# Mutating a minibinder against a DUF4365 domain-containing protein

The target is a DUF4365 domain-containing protein from Pseudomonadota.

Target sequence: MSLLSESLVEEWLNRAGYFTIRGVRYGVNEIDLLAVRHTAQGIEARHIEVQISINPISYISPLTKEQSKTLGKNRTSSWTRPSNILEESISAWLDKKFYSRSKEAAREKAWPGLKWSLEFVHGEVRHQAELEAIRANGINTISFFTILSSLCHDPAFAYKGGAGTDIAEMLSYYVWHKESCGSD

Starting binder: MSEEKRKQIEAELKNVEIQFDNRKPLLKYFRENPGEHSSNPLSYATYQMLVDKIDELKELKKKLKKLLQ

Predicted structure:
């Protein structure tokens, strides 16, 4: 499931002229995507993490193990979090997704000397304050639906034949349905 | 072929050329800085992926140009 969504994000990046690097691992932590593009202003470098759920979830960041134990709540509980609890769970999530030593080392080893912008591709967001807090920590955000919509309206993507053609038609139907139903 | 299909192929060719042109300066960087990248397995793997992608884009460009003739 996540591999298909990562592949579509990669396709979108490639069509925007980025060279994408997948499978970058250092220890147990794997980076979802790195994207690099030469511009007149230098080399643009993006670290992109993708978290898409087929089923709706309440929060992007799960409660920490300590919070779950202390509060007596499942890590994915829909319980409305006080701001201090939310800030702590977001901090733990940021460390895992972007700021772990292993991911920082992996980025540096894959292409030394670049300054990486940090980006998060998200699905449906139930708590906008969570997404705003992620952005306040210096993470750019974009909805996966925006990426799908961009691909579906690109005539170059429509050419892609075989399994790609079937996928493009299915994506166009899905995007049309979501837009008609007022998703968000 | 239909006019709609021709326009799709022309759009893909233009996009393939953008992808190719944006990757060429990155390849130049690696070739001009071999010491920094050749001794680091992850950086060397990055270089090899770049070369492979450029070769794929060259072949795709040839195929698309053939379809338009």
């Amino acid at each position: 499931m996540s591999l298909l969504s990562e592949s579509l994000v990669e396709e979108w990046l490639n069509r925007a002229g980025y060279f994408t690097i997948r499978g970058v691992r250092y220890g147990v932590n794997e980076i979802d995507l790195l994207a690099v593009r030469h511009t007149a202003q230098g080399i643009e470098a993006r670290h992109i993490e993708v978290q898409i759920s087929i089923n709706p979830i309440s929060y992007i960041s799960p409660l920490t193990k300590e919070q779950s134990k202390t509060l007596g709540k499942n890590r994915t509980s829909s319980w409305t979090r006080p701001s201090n609890i939310l800030e702590e769970s977001i901090s733990a999530w940021l460390d895992k997704k972007f700021y772990s030593r292993s991911k920082e080392a992996a980025r540096e080893k894959a292409w030394p000397g670049l300054k990486w912008s940090l980006e998060f591709v998200h699905g449906e967001v139930r708590h906008q304050a969570e997404l705003e807090a992620i952005r306040a920590n210096g993470i750019n955000t974009i909805s996966f639906f925006t990426i799908l919509s961009s691909l579906c309206h690109d005539p170059a993507f429509a050419y892609k034949g075989g399994a790609g053609t079937d996928i493009a038609e299915m994506l166009s139907y899905y995007v049309w349905h979501k837009e008609s139903c007022g998703s968000d | 072929m239909s006019e709609e299909k021709r326009k799709q192929i022309e759009a893909e060719l233009k996009n393939v050329e953008i992808q190719f042109d944006n990757r060429k300066p990155l390849l130049k960087y690696f070739r001009e800085n071999p010491g920094e990248h050749s001794s680091n397995p992850l950086s060397y793997a990055t270089y090899q992926m770049l070369v492979d992608k450029i070769d794929e884009l060259k072949e795709l460009k040839k195929k698309l140009k053939k379809l338009l003739q």

All structures and binding changes here are computed, and none has been checked by experiment.

1. In the N22D+F30Y variant, predicted recognition of the target is far poorer than in the parent (the best design so far, here the starting one). In the binder's first helix, N22 rests against target G17 and F30 against target W111. The mutations add a negative charge and a ring hydroxyl, but the variant has no reliable bound model, and neither can be singled out.

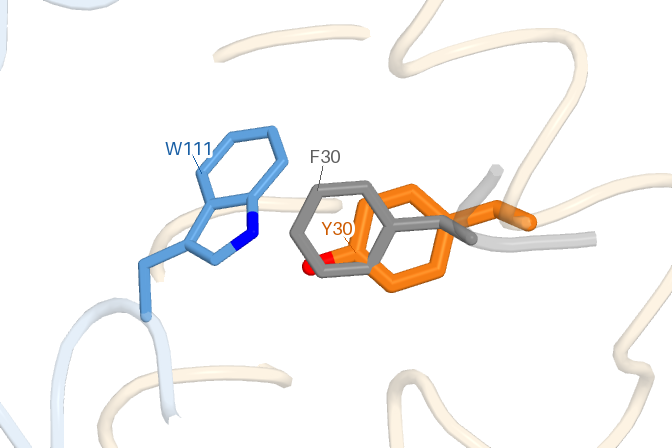
F30Y beside target W111, overlaid on the parent's pose, with the old side chain gray, the new one orange and the target blue. In every panel, a dashed line is a polar contact in that particular model; the text counts only contacts that most of the models share.

2. What L67K does, basically, is sharply reduce predicted binding. L67, in the binder's second helix, only grazes target Y159, and the lysine finds no lasting partner. Yet binder K5, Q8 and I9 all lose contact with that tyrosine too. The leucine probably helps hold the two helices together in this region, a job poorly suited to a charged side chain.

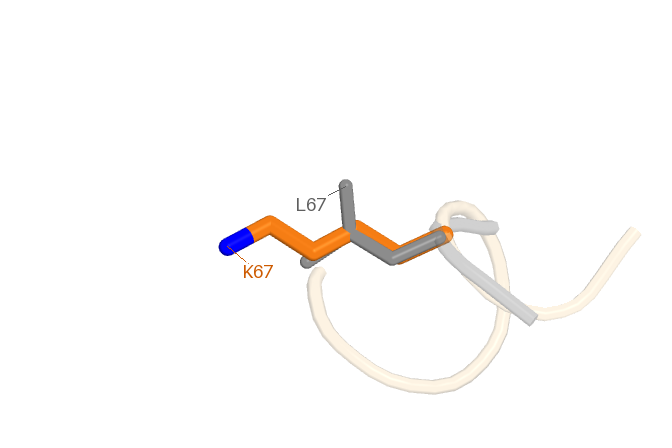
L67K, with the parent overlaid on the variant's pose and no target residue near enough to draw.

3. The Q8E+E12V+N22E+L67H variant, set against the parent, is predicted to be a much weaker binder. In the parent, Q8, E12 and L67 gather around target Y159, E12 forms a salt bridge with target R15, and N22 meets target G17. No trustworthy pose emerges for comparison. Disturbing L67 and placing an acid at 22 are both repeat suspects, though neither is isolated here.

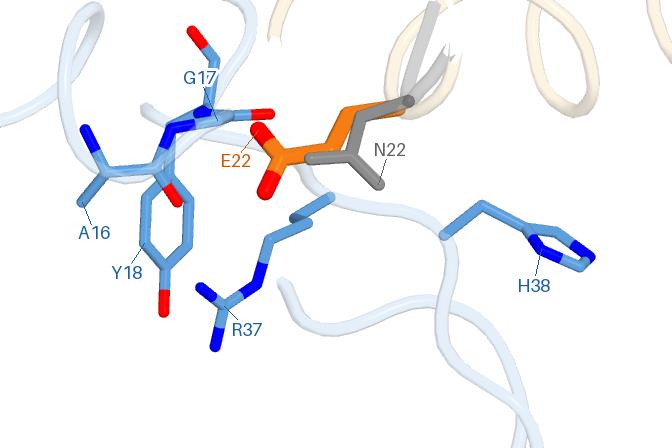
N22E on the parent's pose, near target A16, G17, Y18, R37 and H38.

4. In the I9A+E12R variant, the binder's modelled hold on the target is weaker. Alanine gives up I9's contact with target Y159. R12 still touches that tyrosine, but loses target A156 and the salt bridge to target R15, which it may now repel. Binder K5 also leaves the tyrosine, and binder R23 loses its hydrogen bond to target N14. Either mutation could be responsible.

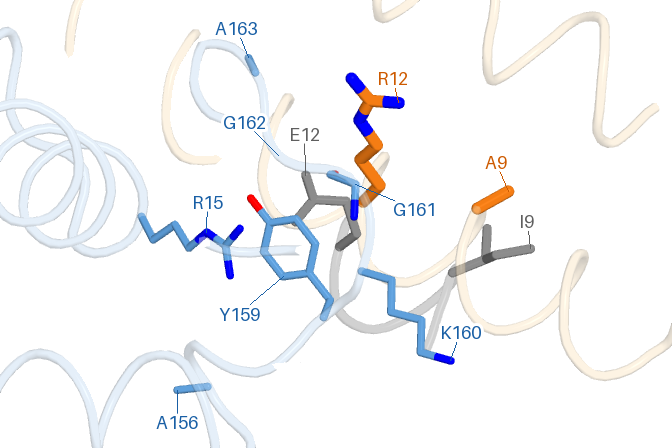
I9A+E12R among target residues including R15, A156 and Y159.

5. If A11F+L50K is made, binding is expected to be far poorer. Binder A11 fits against target P155 and A156, while binder L50 lies on target F19. The variant cannot be placed with confidence. Phenylalanine may crowd the first site, or lysine may be costly to bury at the second.

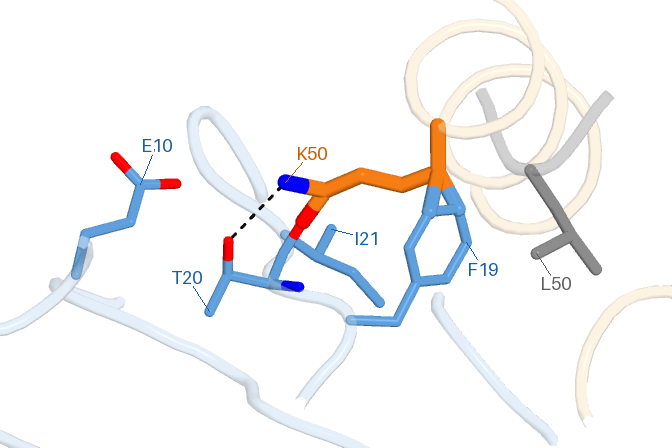
L50K with target E10, F19, T20 and I21.

6. The A11K+E12R+L26K+L50K variant is predicted to bind the target much worse. Besides revisiting three interface positions, it replaces binder L26, which nestles among target F19, V36, H38, I43 and W111. There is no dependable pose, but positive charges facing both this largely nonpolar patch and target R15 are a plausible cause.

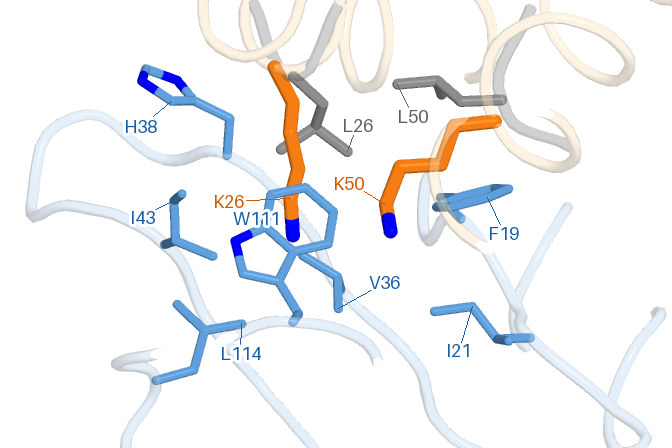
L26K+L50K on the parent's pose, with target residues including F19, V36, H38, I43 and W111.

7. In the F30Q+S38M variant, computed recognition of the target is improved over the parent. Q30 leans on target W111 as the phenylalanine does, so that contact needs no aromatic ring. Binder loop position 38 has no consistent target contact before or after, and binder T46 loses target F19. The contacts don't explain the gain. Both mutations are carried forward.

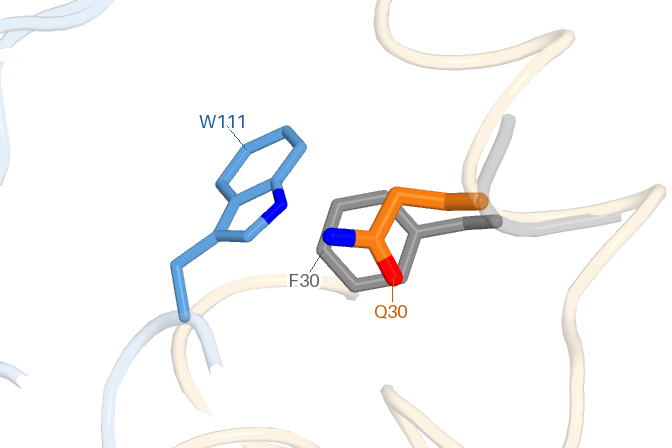
F30Q next to target W111.

8. The predicted effect of M49V+L50N is basically a steep drop in binding. In the parent's second helix, M49 covers target F19 and I21, with L50 also on F19. No convincing complex is found for the variant. Valine is shorter and less comfortable in a helix, and asparagine is polar, so the pair probably covers this hydrophobic strand poorly.

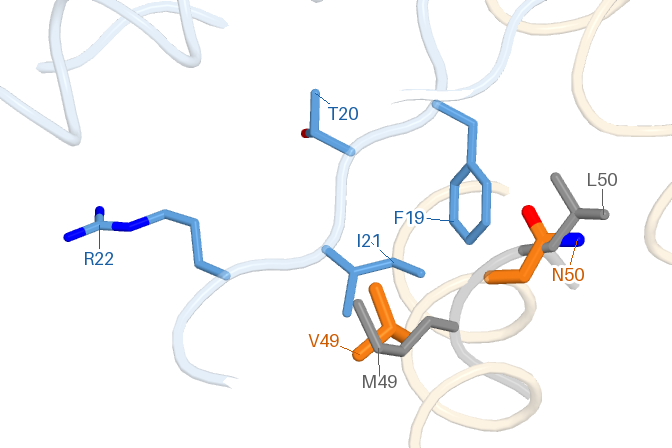
M49V+L50N with target F19, T20, I21 and R22.

9. The Y29R variant, set against the parent, is a roughly equivalent binder in the prediction. Y29 touches target I43 and W111, while arginine keeps only I43. Elsewhere, binder L42 gains target A110 and binder M49 loses target I21. Position 29 looks tolerant, but the parent stays as it is.

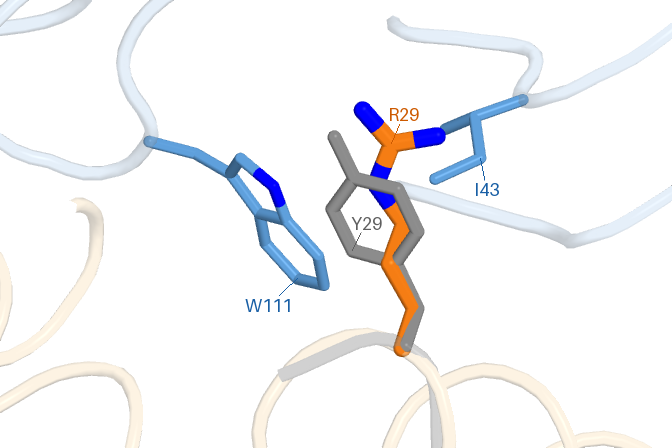
Y29R beside target I43 and W111.

10. In the Q19H variant, the binder's predicted hold is weaker. Q19, midway along the first helix, sits against target N14, whereas histidine meets target Y159 and the pose shifts. Binder Y29 and Q30 gain hydrogen bonds to the target backbone at P112 and A110, respectively, but binder K5, Q8 and I9 come away from target Y159. The new bonds apparently don't make up for that.

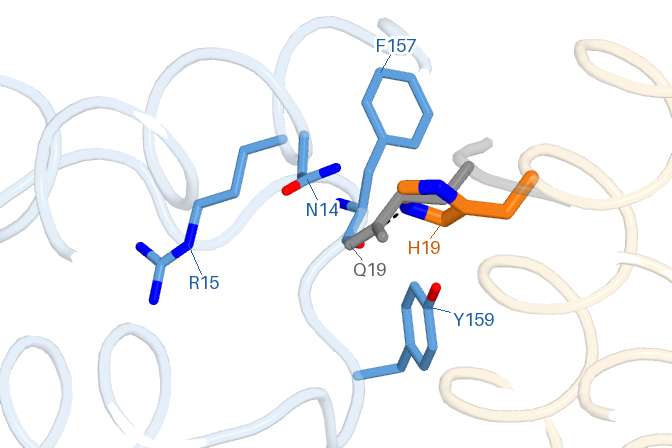
Q19H with target N14, R15, F157 and Y159.

11. If L50M is made, binding is expected to be better. Methionine keeps the leucine's contact with target F19 and also reaches target W111. Binder H37, L42 and T46 pick up target W111, A106 and F19, respectively, although binder L26 and Y29 give up some packing. A flexible, nonpolar chain seems to suit these aromatic rings, which also fits the poor showing of variants carrying lysine or asparagine here. L50M joins the parent.

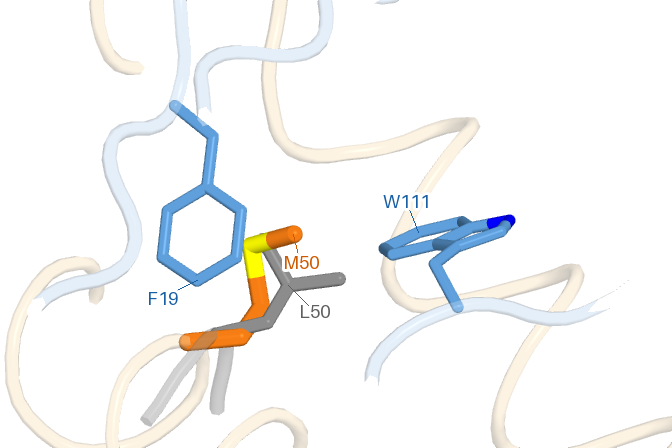
L50M with target F19 and W111.

12. The L26M variant binds the target far worse in the model. Like leucine, methionine touches target V36, H38 and W111, but it trades target I43 for R37. Along the same helix, binder N22 leaves target G17, and hydrogen bonds vanish from binder N15 to the target R15 backbone and from binder R23 to target N14. Leucine's branched shape may be what seats this helix.

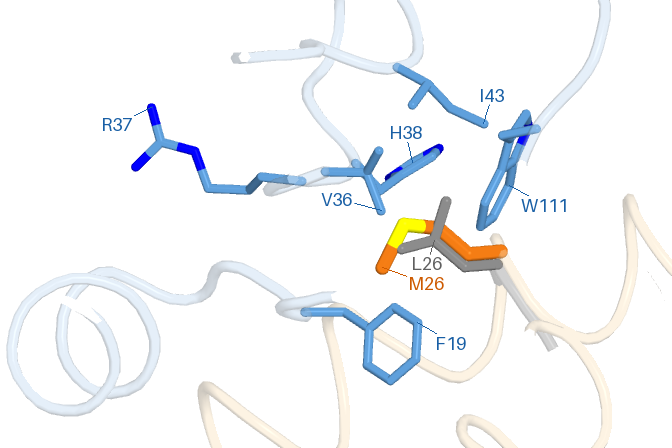
L26M among target F19, V36, R37, H38, I43 and W111.

13. In the K14A+Y29H variant, predicted recognition is about equal to the parent's. Binder position 14 has no stable target contact with either side chain. H29 settles against target I43 and W111, where this parent's Y29 only brushes W111. The added packing brings no clear benefit in this pairing, so the parent is unchanged.

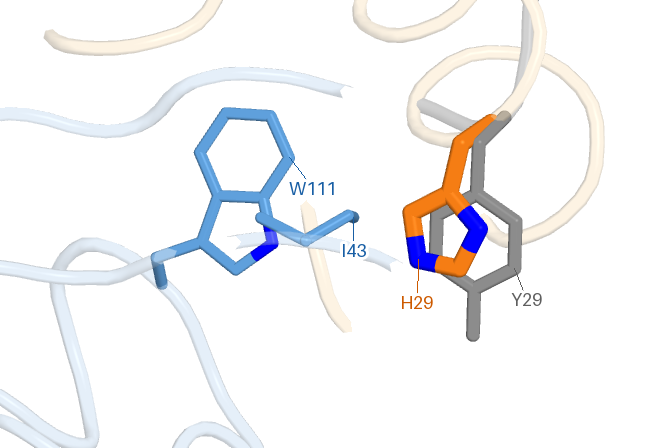
Y29H beside target I43 and W111.

14. What E12A+I18F+N22S+Y29H does is boost predicted binding. A12 keeps target Y159 but loses target A156 and the salt bridge to target R15, so that bridge appears dispensable. F18 lies across target A16 and G17, where isoleucine only skims G17. S22 stays on that glycine, H29 again meets target I43 and W111, and binder L26 adds target R37. The broad phenylalanine ring over small residues is an appealing explanation, but no variant isolates it. All four mutations are kept.

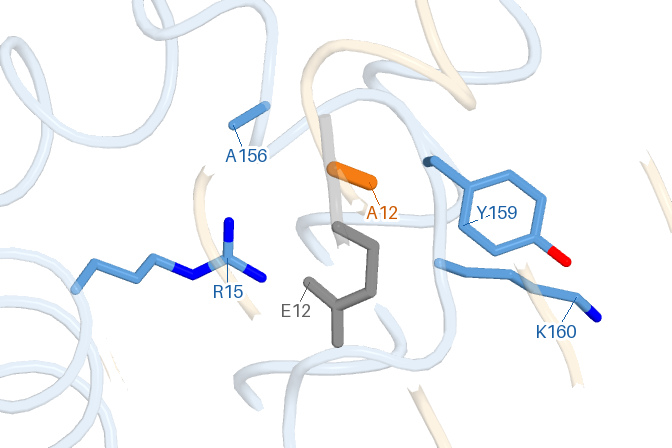
E12A with target R15, A156, Y159 and K160.

15. The N40P+L67A variant, set against the parent, is computed to be a much weaker binder. L67 sits against target Y159 in this parent, and alanine hardly reaches it. In the binder's loop, proline loses N40's faint contact with target K109. Binder H29 and H37 both lose target W111, and H29 also loses target I43, though binder Q8 gains target W176. A reshaped loop, looser helix packing or both could be responsible.

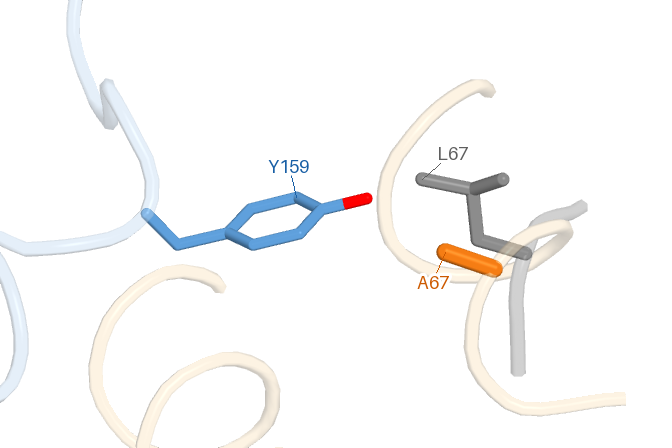
L67A beside target Y159.

The best design overall is variant 14, which carries E12A+I18F+N22S+Y29H+F30Q+S38M+L50M and is predicted, with a confidently modelled interface, to bind far better than the start.

Final binder: MSEEKRKQIEAALKNVEFQFDSRKPLLKHQRENPGEHMSNPLSYATYQMMVDKIDELKELKKKLKKLLQ

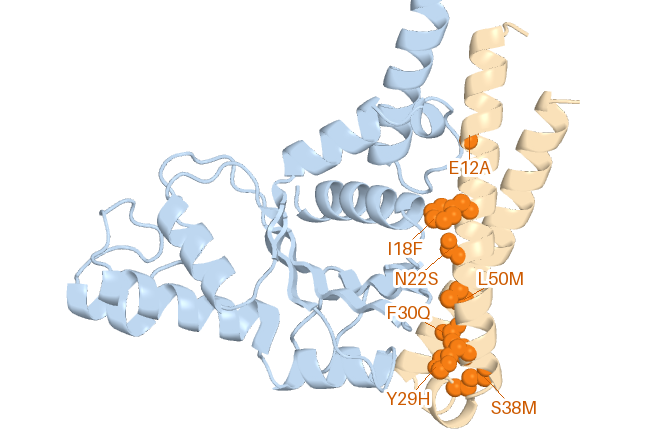
The final complex, with the target pale blue, the binder pale orange and side chains that differ from the start as orange spheres.

The predictions favor well-fitted nonpolar cover for the target surface around F19, I21 and W111. On the binder, that means leucine at 26 and methionine at 49 and 50, with L50M the only gain traced to a single mutation. Around target Y159, they favor keeping binder I9, L64 and especially L67, with a small A11 nearby. They also favor Q19 over histidine. The best model retains hydrogen bonds from binder N15, R23, S43 and T46, mostly to the target backbone.

Binder A12, F18, S22, Q30 and M38 are supported only in combinations, and position 29 accepts several side chains. The clearest things to avoid are L67K, L26M and Q19H, each predicted to weaken binding alone. Acids at 22, positive charges at 12 or 26, and lysine or asparagine at 50 also look unfavorable, though each appears only alongside other mutations.